The binder covered a mostly helical surface of an archaeal SCP2 domain-containing protein, where nonpolar side chains lay among arginines and lysines. It was an 81-residue minibinder that met this surface with two helices.

Target sequence: MTMEAKIQELIDKCNNKMAENEEMRKEVESLKKVFNFDLDTEKYSMKLENAKIGDFKPEFAEDADVVVTTTPEYFEQLLSGDLRPMRAYITKKITIKGKIQDLMFLKKFF

Starting binder: VKAELEYRYRKLEKRWDKLEEVFEIVLPLIAYFKLSFDPGSPNVKKVIKYLEKIYEELKKKLQEIDKKLEKLEKKIKKASQ

The two are predicted to dock like this:
């Protein structure tokens, strides 16, 4: 399974959570954020807008609000739950450039 | 021996979780002050600086706990062999 497929699964999971939970949806529906994921050997971008993640592309966006830098191995561990997001951040296994508050949003979807 | 190590690990995890909860309070407060008030105000700058100091202290404490967790993880793994 490629990392792209795993990221698409995460996007679908996050979108389902926002669709199913009105309280969460209302919390994030005013947010408009562009994310770049730099996984060393792979590059991705996506956009959170209107409580939905879309515009998923295998390239960086020029106007990213948040840049998450990690490795495919650490990213897989985050997806599986073997690596907690805050612990990954504190130990520098992931790096977040942008507004650090956006870490709290990302944490909700892992 | 293994049970004692696991107890100590869970105790540290509880401390981690409490500090992480404070992190989740402090970060939105920093954002709130930066977005909602006059950034040129000396009082606003002081509040932001103090909150950022708390953030850095929390980060340092979490890093210290992680080192202890790593040591316990190795001991628990060894005791499981």
């Amino acid at each position: 399974m490629t990392m792209e497929a795993k990221i698409q699964e995460l996007i679908d999971k996050c979108n389902n959570k926002m669709a199913e939970n009105e309280e969460m949806r209302k919390e994030v529906e005013s947010l408009k954020k562009v994310f770049n994921f730099d996984l060393d050997t792979e590059k991705y971008s996506m956009k959170l807008e209107n409580a939905k993640i879309g515009d998923f592309k295998p390239e960086f966006a020029e106007d990213a609000d948040v840049v998450v830098t990690t490795t495919p191995e650490y990213f897989e561990q985050l997806l599986s739950g073997d690596l907690r997001p805050m612990r990954a951040y504190i130990t520098k296994k992931i790096t977040i450039k942008g507004k650090i508050q956006d870490l709290m949003f990302l944490k909700k979807f892992f | 021996v293994k049970a004692e190590l696991e107890y100590r690990y869970r105790k540290l995890e509880k401390r981690w979780d409490k500090l992480e909860e404070v992190f989740e309070i402090v970060l939105p407060l920093i954002a709130y002050f930066k977005l909602s008030f006059d950034p040129g105000s000396p009082n606003v700058k002081k509040v932001i600086k103090y909150l950022e100091k708390i953030y850095e202290e929390l980060k340092k404490k979490l890093q210290e706990i992680d080192k202890k967790l790593e040591k316990l993880e190795k001991k628990i793994k060894k005791a499981s062999q």

All structures here were modeled, and every effect on binding is a prediction drawn from them. Residues numbered 84 or higher belong to the target, and all others to the binder. Each variant was built on and compared with the template, the best design up to that point.

## Variant 1: Glu20

Glu20 to Gln neutralized a first-helix residue that formed salt bridges with Arg84 and Lys107 and lay against Met86. Predicted binding was far weaker, and no reliable complex emerged. Because glutamine is nearly the same size, the missing negative charge was the likely cause.

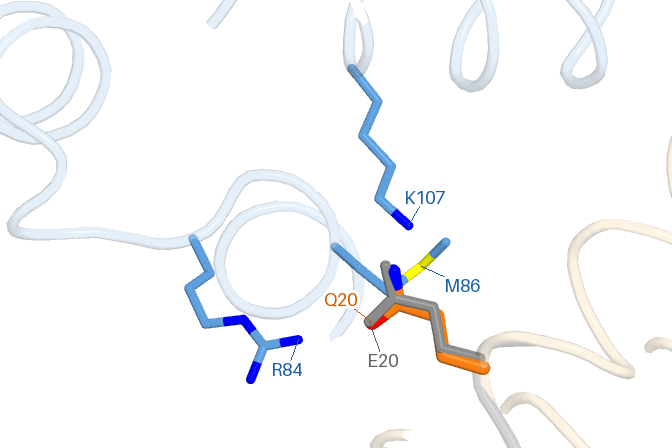
Glu20 to Gln overlaid on the template's pose, with the old side chain gray, the new one orange, and target residues Arg84, Met86 and Lys107 blue. Only one of the repeated predictions is pictured each time, with dashes for its possible hydrogen bonds; only those that persist from model to model count as bonds in the text.

## Variant 2: Ala31

Ala31 to Leu enlarged a first-helix side chain that touched Gln101. It was computed to be unfavorable. Leucine reached Ile100 as well as Gln101, so the contacts alone did not explain the result.

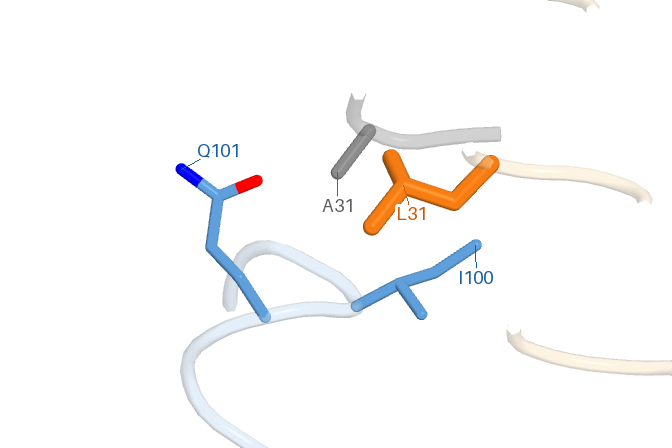
Ala31 to Leu, with Ile100 and Gln101.

## Variant 3: Tyr55 and Gln63

Tyr55 to Lys and Gln63 to Arg altered the second helix. Tyr55 had hydrogen-bonded to Tyr89 and touched Ile100, while Gln63 rested on Ile90. The pair was predicted to be helpful and entered the template.

Lys55 made no lasting contact, but Arg63 hydrogen-bonded to the Ile90 backbone despite the nearby positive charge of Lys92. Phe23 also gained Tyr89, and Glu70 paired with Lys93. These gains may have outweighed the losses, which included contacts with Met104.

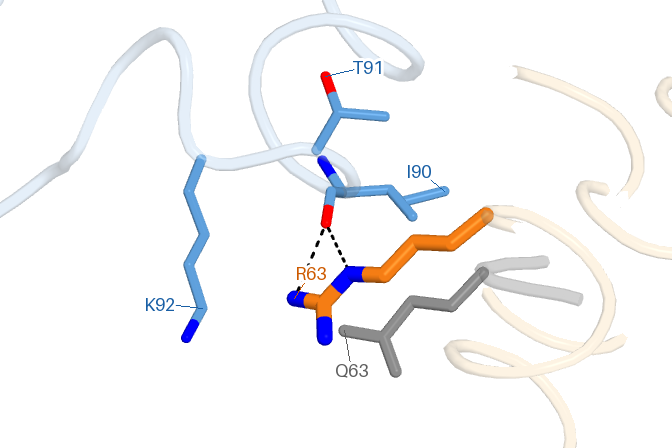
Gln63 to Arg, with Ile90, Thr91 and Lys92.

## Variant 4: Lys59 and Leu62

Lys59 to Leu and Leu62 to Val changed two second-helix neighbors of Ile90, which Lys59 grazed and Leu62 packed against. Together they were predicted to weaken binding greatly. The model found no dependable pose. Shorter valine may have left Ile90 poorly covered, though Leu59 could also have contributed.

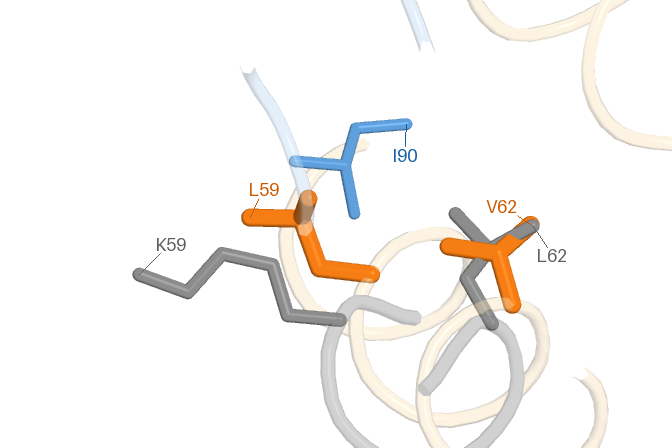
Leu62 to Val and Lys59 to Leu, with Ile90.

## Variant 5: Glu20 and Glu73

Glu20 to Ser and Glu73 to Arg replaced the partner of Arg84 and Lys107 and a second-helix partner of Arg87. Predicted binding was weaker. Neither new residue held a target contact, and trading two acids for a neutral and a basic residue probably suited this positive surface poorly.

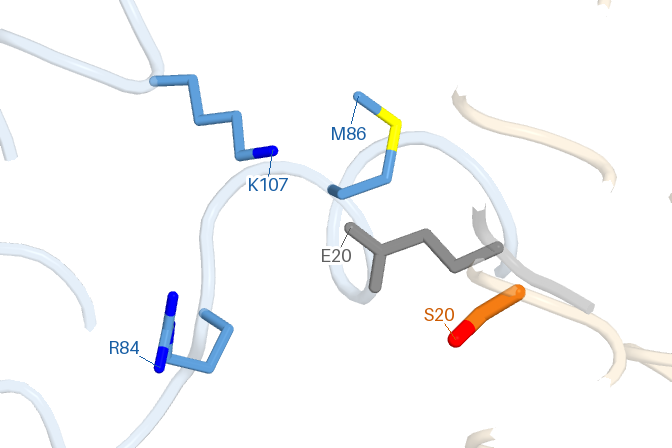
Glu20 to Ser, with Arg84, Met86 and Lys107.

## Variant 6: Glu20 and Glu73

Glu20 to Trp and Glu73 to Trp put large aromatic rings in place of the same salt-bridging acids. This was computed to be highly unfavorable, leaving the binder's placement uncertain. Lost charge, added bulk or both could have been responsible.

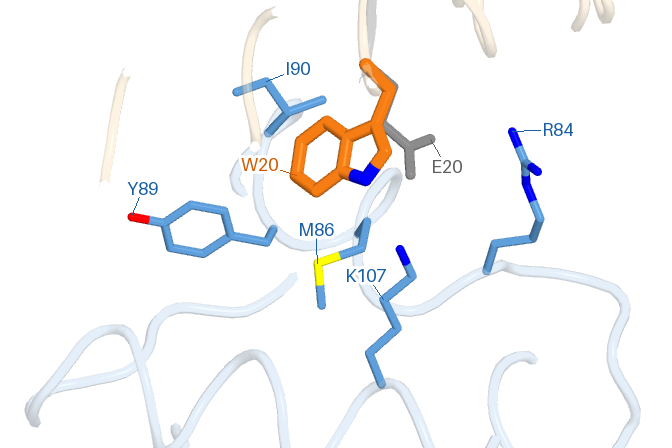
Glu20 to Trp, with Arg84, Met86, Tyr89, Ile90 and Lys107.

## Variant 7: Phe23, Asp66 and Glu70

Phe23 to Tyr, Asp66 to Glu and Glu70 to Leu came together. On the first helix, Phe23 contacted Met86, Tyr89 and Ile90. On the second, Asp66 paired with Arg87 and touched Thr91, while Glu70 paired with Lys93. The set was predicted to be very harmful.

Glu66 bridged Arg87 and Lys93, but Leu70 held no contact, Tyr23 lost Tyr89, and Glu20 lost both salt bridges. Tyrosine's hydroxyl may have fitted the nonpolar patch badly.

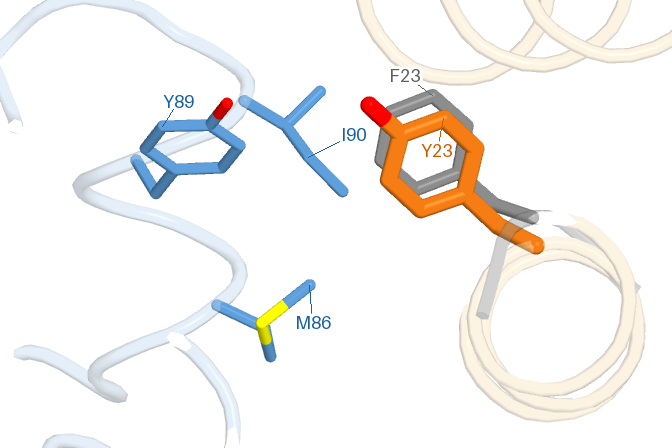
Phe23 to Tyr, with Met86, Tyr89 and Ile90.

## Variant 8: Asp66 and Glu70

Asp66 to Glu and Glu70 to Tyr again changed the partners of Arg87 and Lys93. The combination was predicted to weaken binding. Glu66 kept Thr91 but switched from Arg87 to Lys93, and Tyr70 found no steady partner. Leu69 and Glu73 also left Arg87, whose reduced coverage may have been the cost.

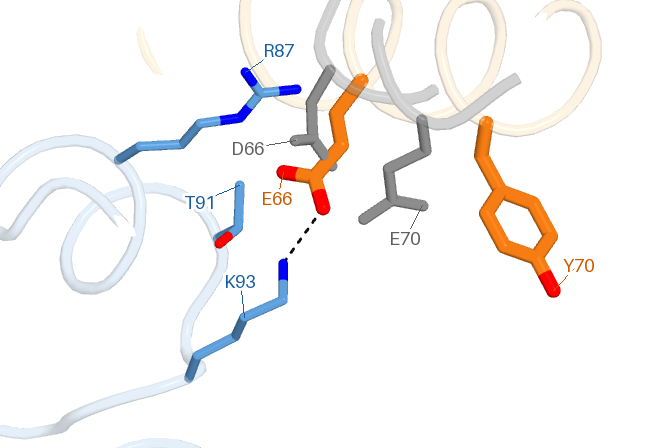
Asp66 to Glu and Glu70 to Tyr, with Arg87, Thr91 and Lys93.

## Variant 9: Leu69 and Glu70

Leu69 to Tyr enlarged a second-helix residue lying against Arg87, and Glu70 to Asp shortened the partner of Lys93. The pair was computed to be unfavorable. Tyr69 stayed on Arg87, and Asp70 paired with that arginine instead of Lys93, an exchange that offered no clear explanation.

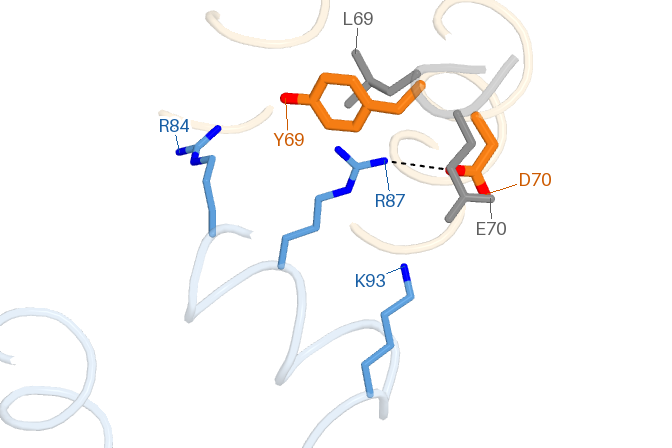
Glu70 to Asp and Leu69 to Tyr, with Arg84, Arg87 and Lys93.

## Variant 10: Glu13 and Pro28

Glu13 to Asp and Pro28 to Tyr changed first-helix residues that paired with Arg84 and brushed Ile100, respectively. Predicted binding was stronger, and both were kept.

Asp13 retained its salt bridge, and Tyr28 had no steady contact. Ala31 gained Ile100 and Arg63 settled against Lys92, although Glu20 and Glu73 lost their salt bridges. Proline interrupts helical hydrogen bonding, so removing it may have improved the helix's fit.

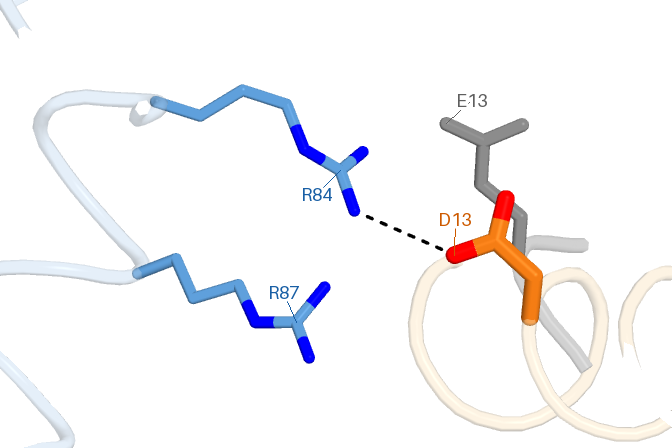
Glu13 to Asp, with Arg84 and Arg87.

## Variant 11: Tyr9, Leu35 and Val47

Tyr9 to Lys, Leu35 to Asn and Val47 to Ile were peripheral substitutions. Tyr9 had skimmed Arg87, Leu35 had skimmed Gln101, and Val47 had no regular target partner. The trio was predicted to strengthen binding and joined the template.

Only Asn35 touched the target, still lightly, while Glu20 replaced Asp13 in pairing with Arg84. The contacts left the gain unexplained.

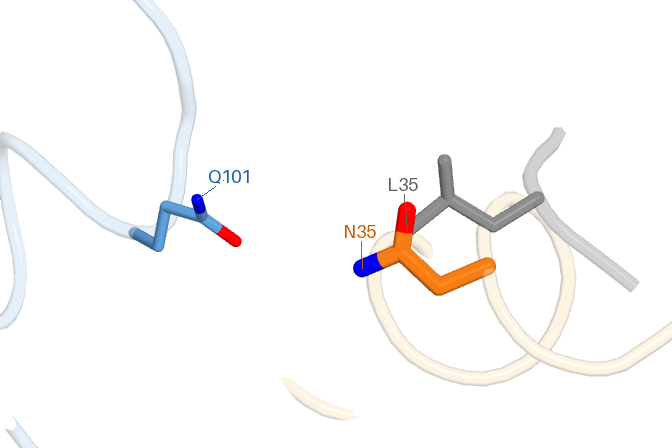
Leu35 to Asn, with Gln101.

## Variant 12: Phe23 and Arg63

Phe23 to Leu removed the ring spanning Met86, Tyr89 and Ile90, while Arg63 to Gln reverted the residue contacting Lys92 and the Ile90 backbone. The pair was predicted to be harmful. Gln63 kept the backbone hydrogen bond but lost Lys92, and Leu23 reached only Met86. Leucine was probably too small to cover the patch, though its effect was not isolated.

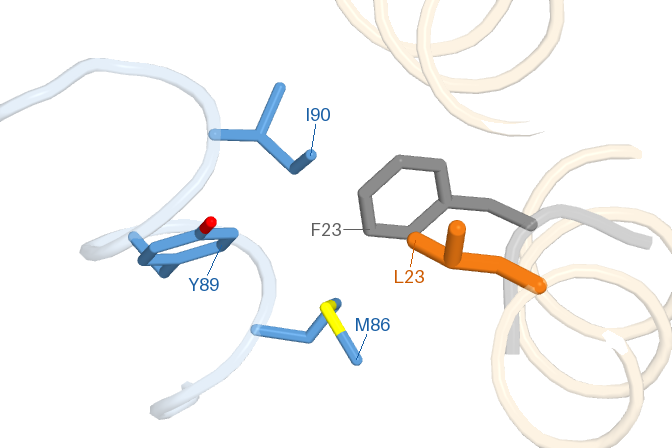
Phe23 to Leu, with Met86, Tyr89 and Ile90.

## Variant 13: Ala31

Ala31 to Ile enlarged a residue that now rested on Ile100. It was computed to be favorable and was carried forward.

Ile31 contacted Ile100 and Gln101, while Leu27 gained Ile100 and Lys59 packed against Ile90. Leucine had reached the same two residues in variant 2, so the difference probably lay in isoleucine's branching near the backbone or in the changed template, which now lacked Pro28.

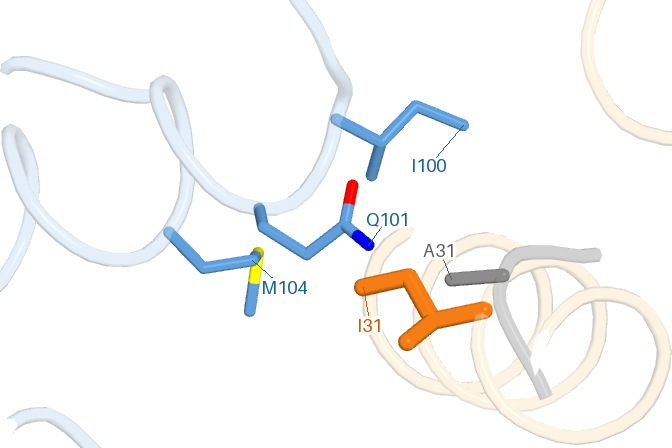
Ala31 to Ile, with Ile100, Gln101 and Met104.

## Variant 14: Trp16 and Phe23

Trp16 to Phe shrank a first-helix ring lying on Arg87 and Ile90, and Phe23 to Tyr added a hydroxyl to the ring on Met86, Tyr89 and Ile90. Predicted binding was weaker. Phe16 no longer reached Ile90 and Tyr23 again lost Tyr89, suggesting poorer packing on this target helix.

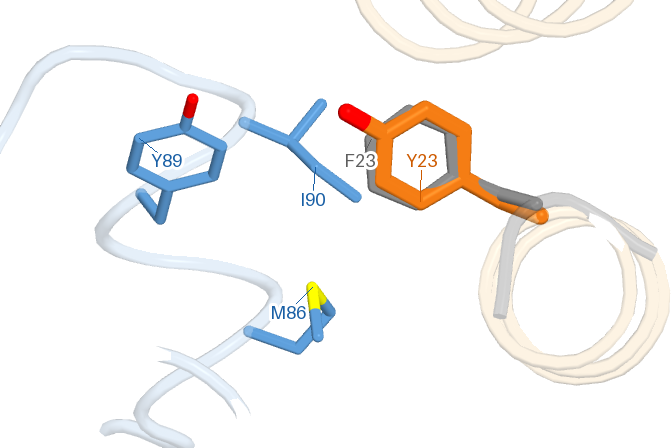
Phe23 to Tyr, with Met86, Tyr89 and Ile90.

## Variant 15: Lys2

Lys2 to Leu changed a residue near the binder's N terminus with no steady target contact. It was predicted to be harmless but brought no clear gain, so the template stayed. Leu2 also lay away from the target, which probably explained the indifference.

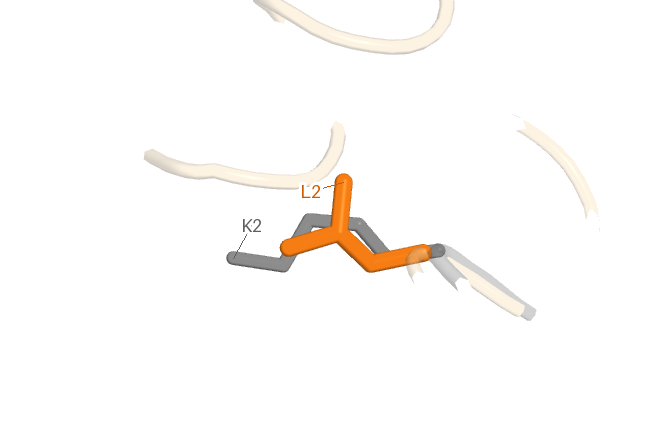
Lys2 to Leu, with no target residue near enough to draw.

## Variant 16: Leu27, Asn35 and Glu70

Leu27 to Phe, Asn35 to Val and Glu70 to Ala were combined. Leu27 sat against Met86, Ile100 and Met104, whereas Asn35 only grazed Gln101 and Glu70 grazed Lys93. The set was computed to be strongly unfavorable.

Phe27 exchanged Met86 for Leu103, Val35 still grazed Gln101, and Ala70 made no contact. Phe23 lost Tyr89 and Lys59 lost Ile90, hinting that the bulkier ring displaced neighboring packing.

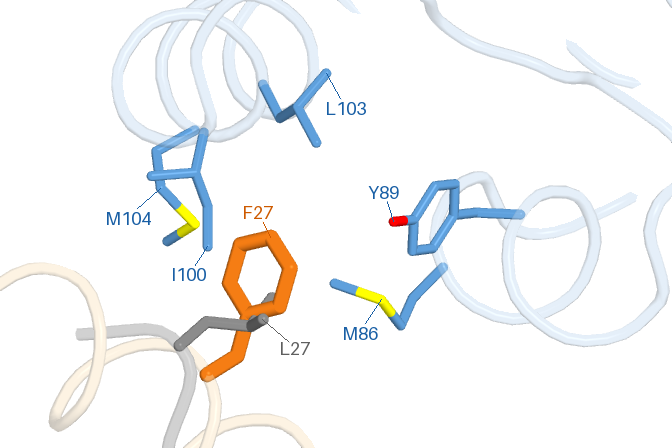
Leu27 to Phe, with Met86, Tyr89, Ile100, Leu103 and Met104.

## Variant 17: Phe23 and Leu62

Phe23 to Tyr and Leu62 to Gln altered two residues touching Ile90, with Phe23 also covering Met86 and Tyr89. Predicted binding was much weaker, and no trustworthy pose remained. Both substitutions brought polar groups to a nonpolar patch, where shedding water was probably costly.

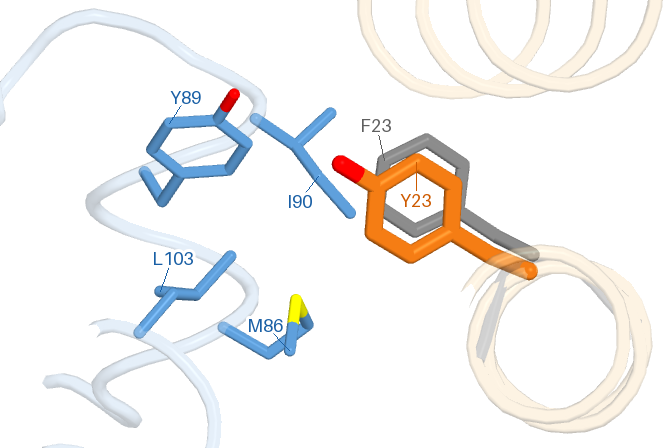
Phe23 to Tyr overlaid on the template's pose, with Met86, Tyr89, Ile90 and Leu103.

## What the target wants

Variant 13 was the best design, combining the substitutions of variants 3, 10, 11 and 13. Its interface was modeled with confidence, and its predicted binding was far stronger than the starting binder's.

Final binder: VKAELEYRKRKLDKRWDKLEEVFEIVLYLIIYFKNSFDPGSPNVKKIIKYLEKIKEELKKKLREIDKKLEKLEKKIKKASQ

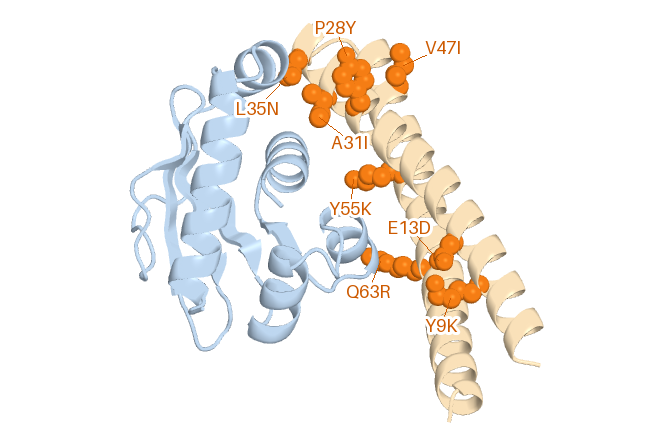
The final complex, with the target pale blue, the binder pale orange, and side chains that differ from the start as orange spheres.

The predictions favored a nonpolar center, with Trp16, Phe23 and Leu62 around the target's Ile90 and Phe23 also spanning Met86 and Tyr89. Beside it, aliphatic Leu27, Ile30 and Ile31 covered Ile100, with Leu27 reaching Met86 and Met104. Lys59 leaned on Ile90, and Arg63 hydrogen-bonded to its backbone.

Around this center, the models favored acids facing the target's positive charges: Asp17 with Arg84, Glu24 with Lys107, and Asp66 with Arg87. Every variant replacing Glu20 had weaker predicted binding, although that residue's final contact was only with Met86.

The predictions argued against losing the charge at position 20, replacing Phe23 with tyrosine or leucine, shrinking Trp16, enlarging Leu27, replacing Glu70, or making position 62 smaller or polar. Apart from Glu20 to Gln, these warnings came from combined substitutions, so each position's share remained uncertain.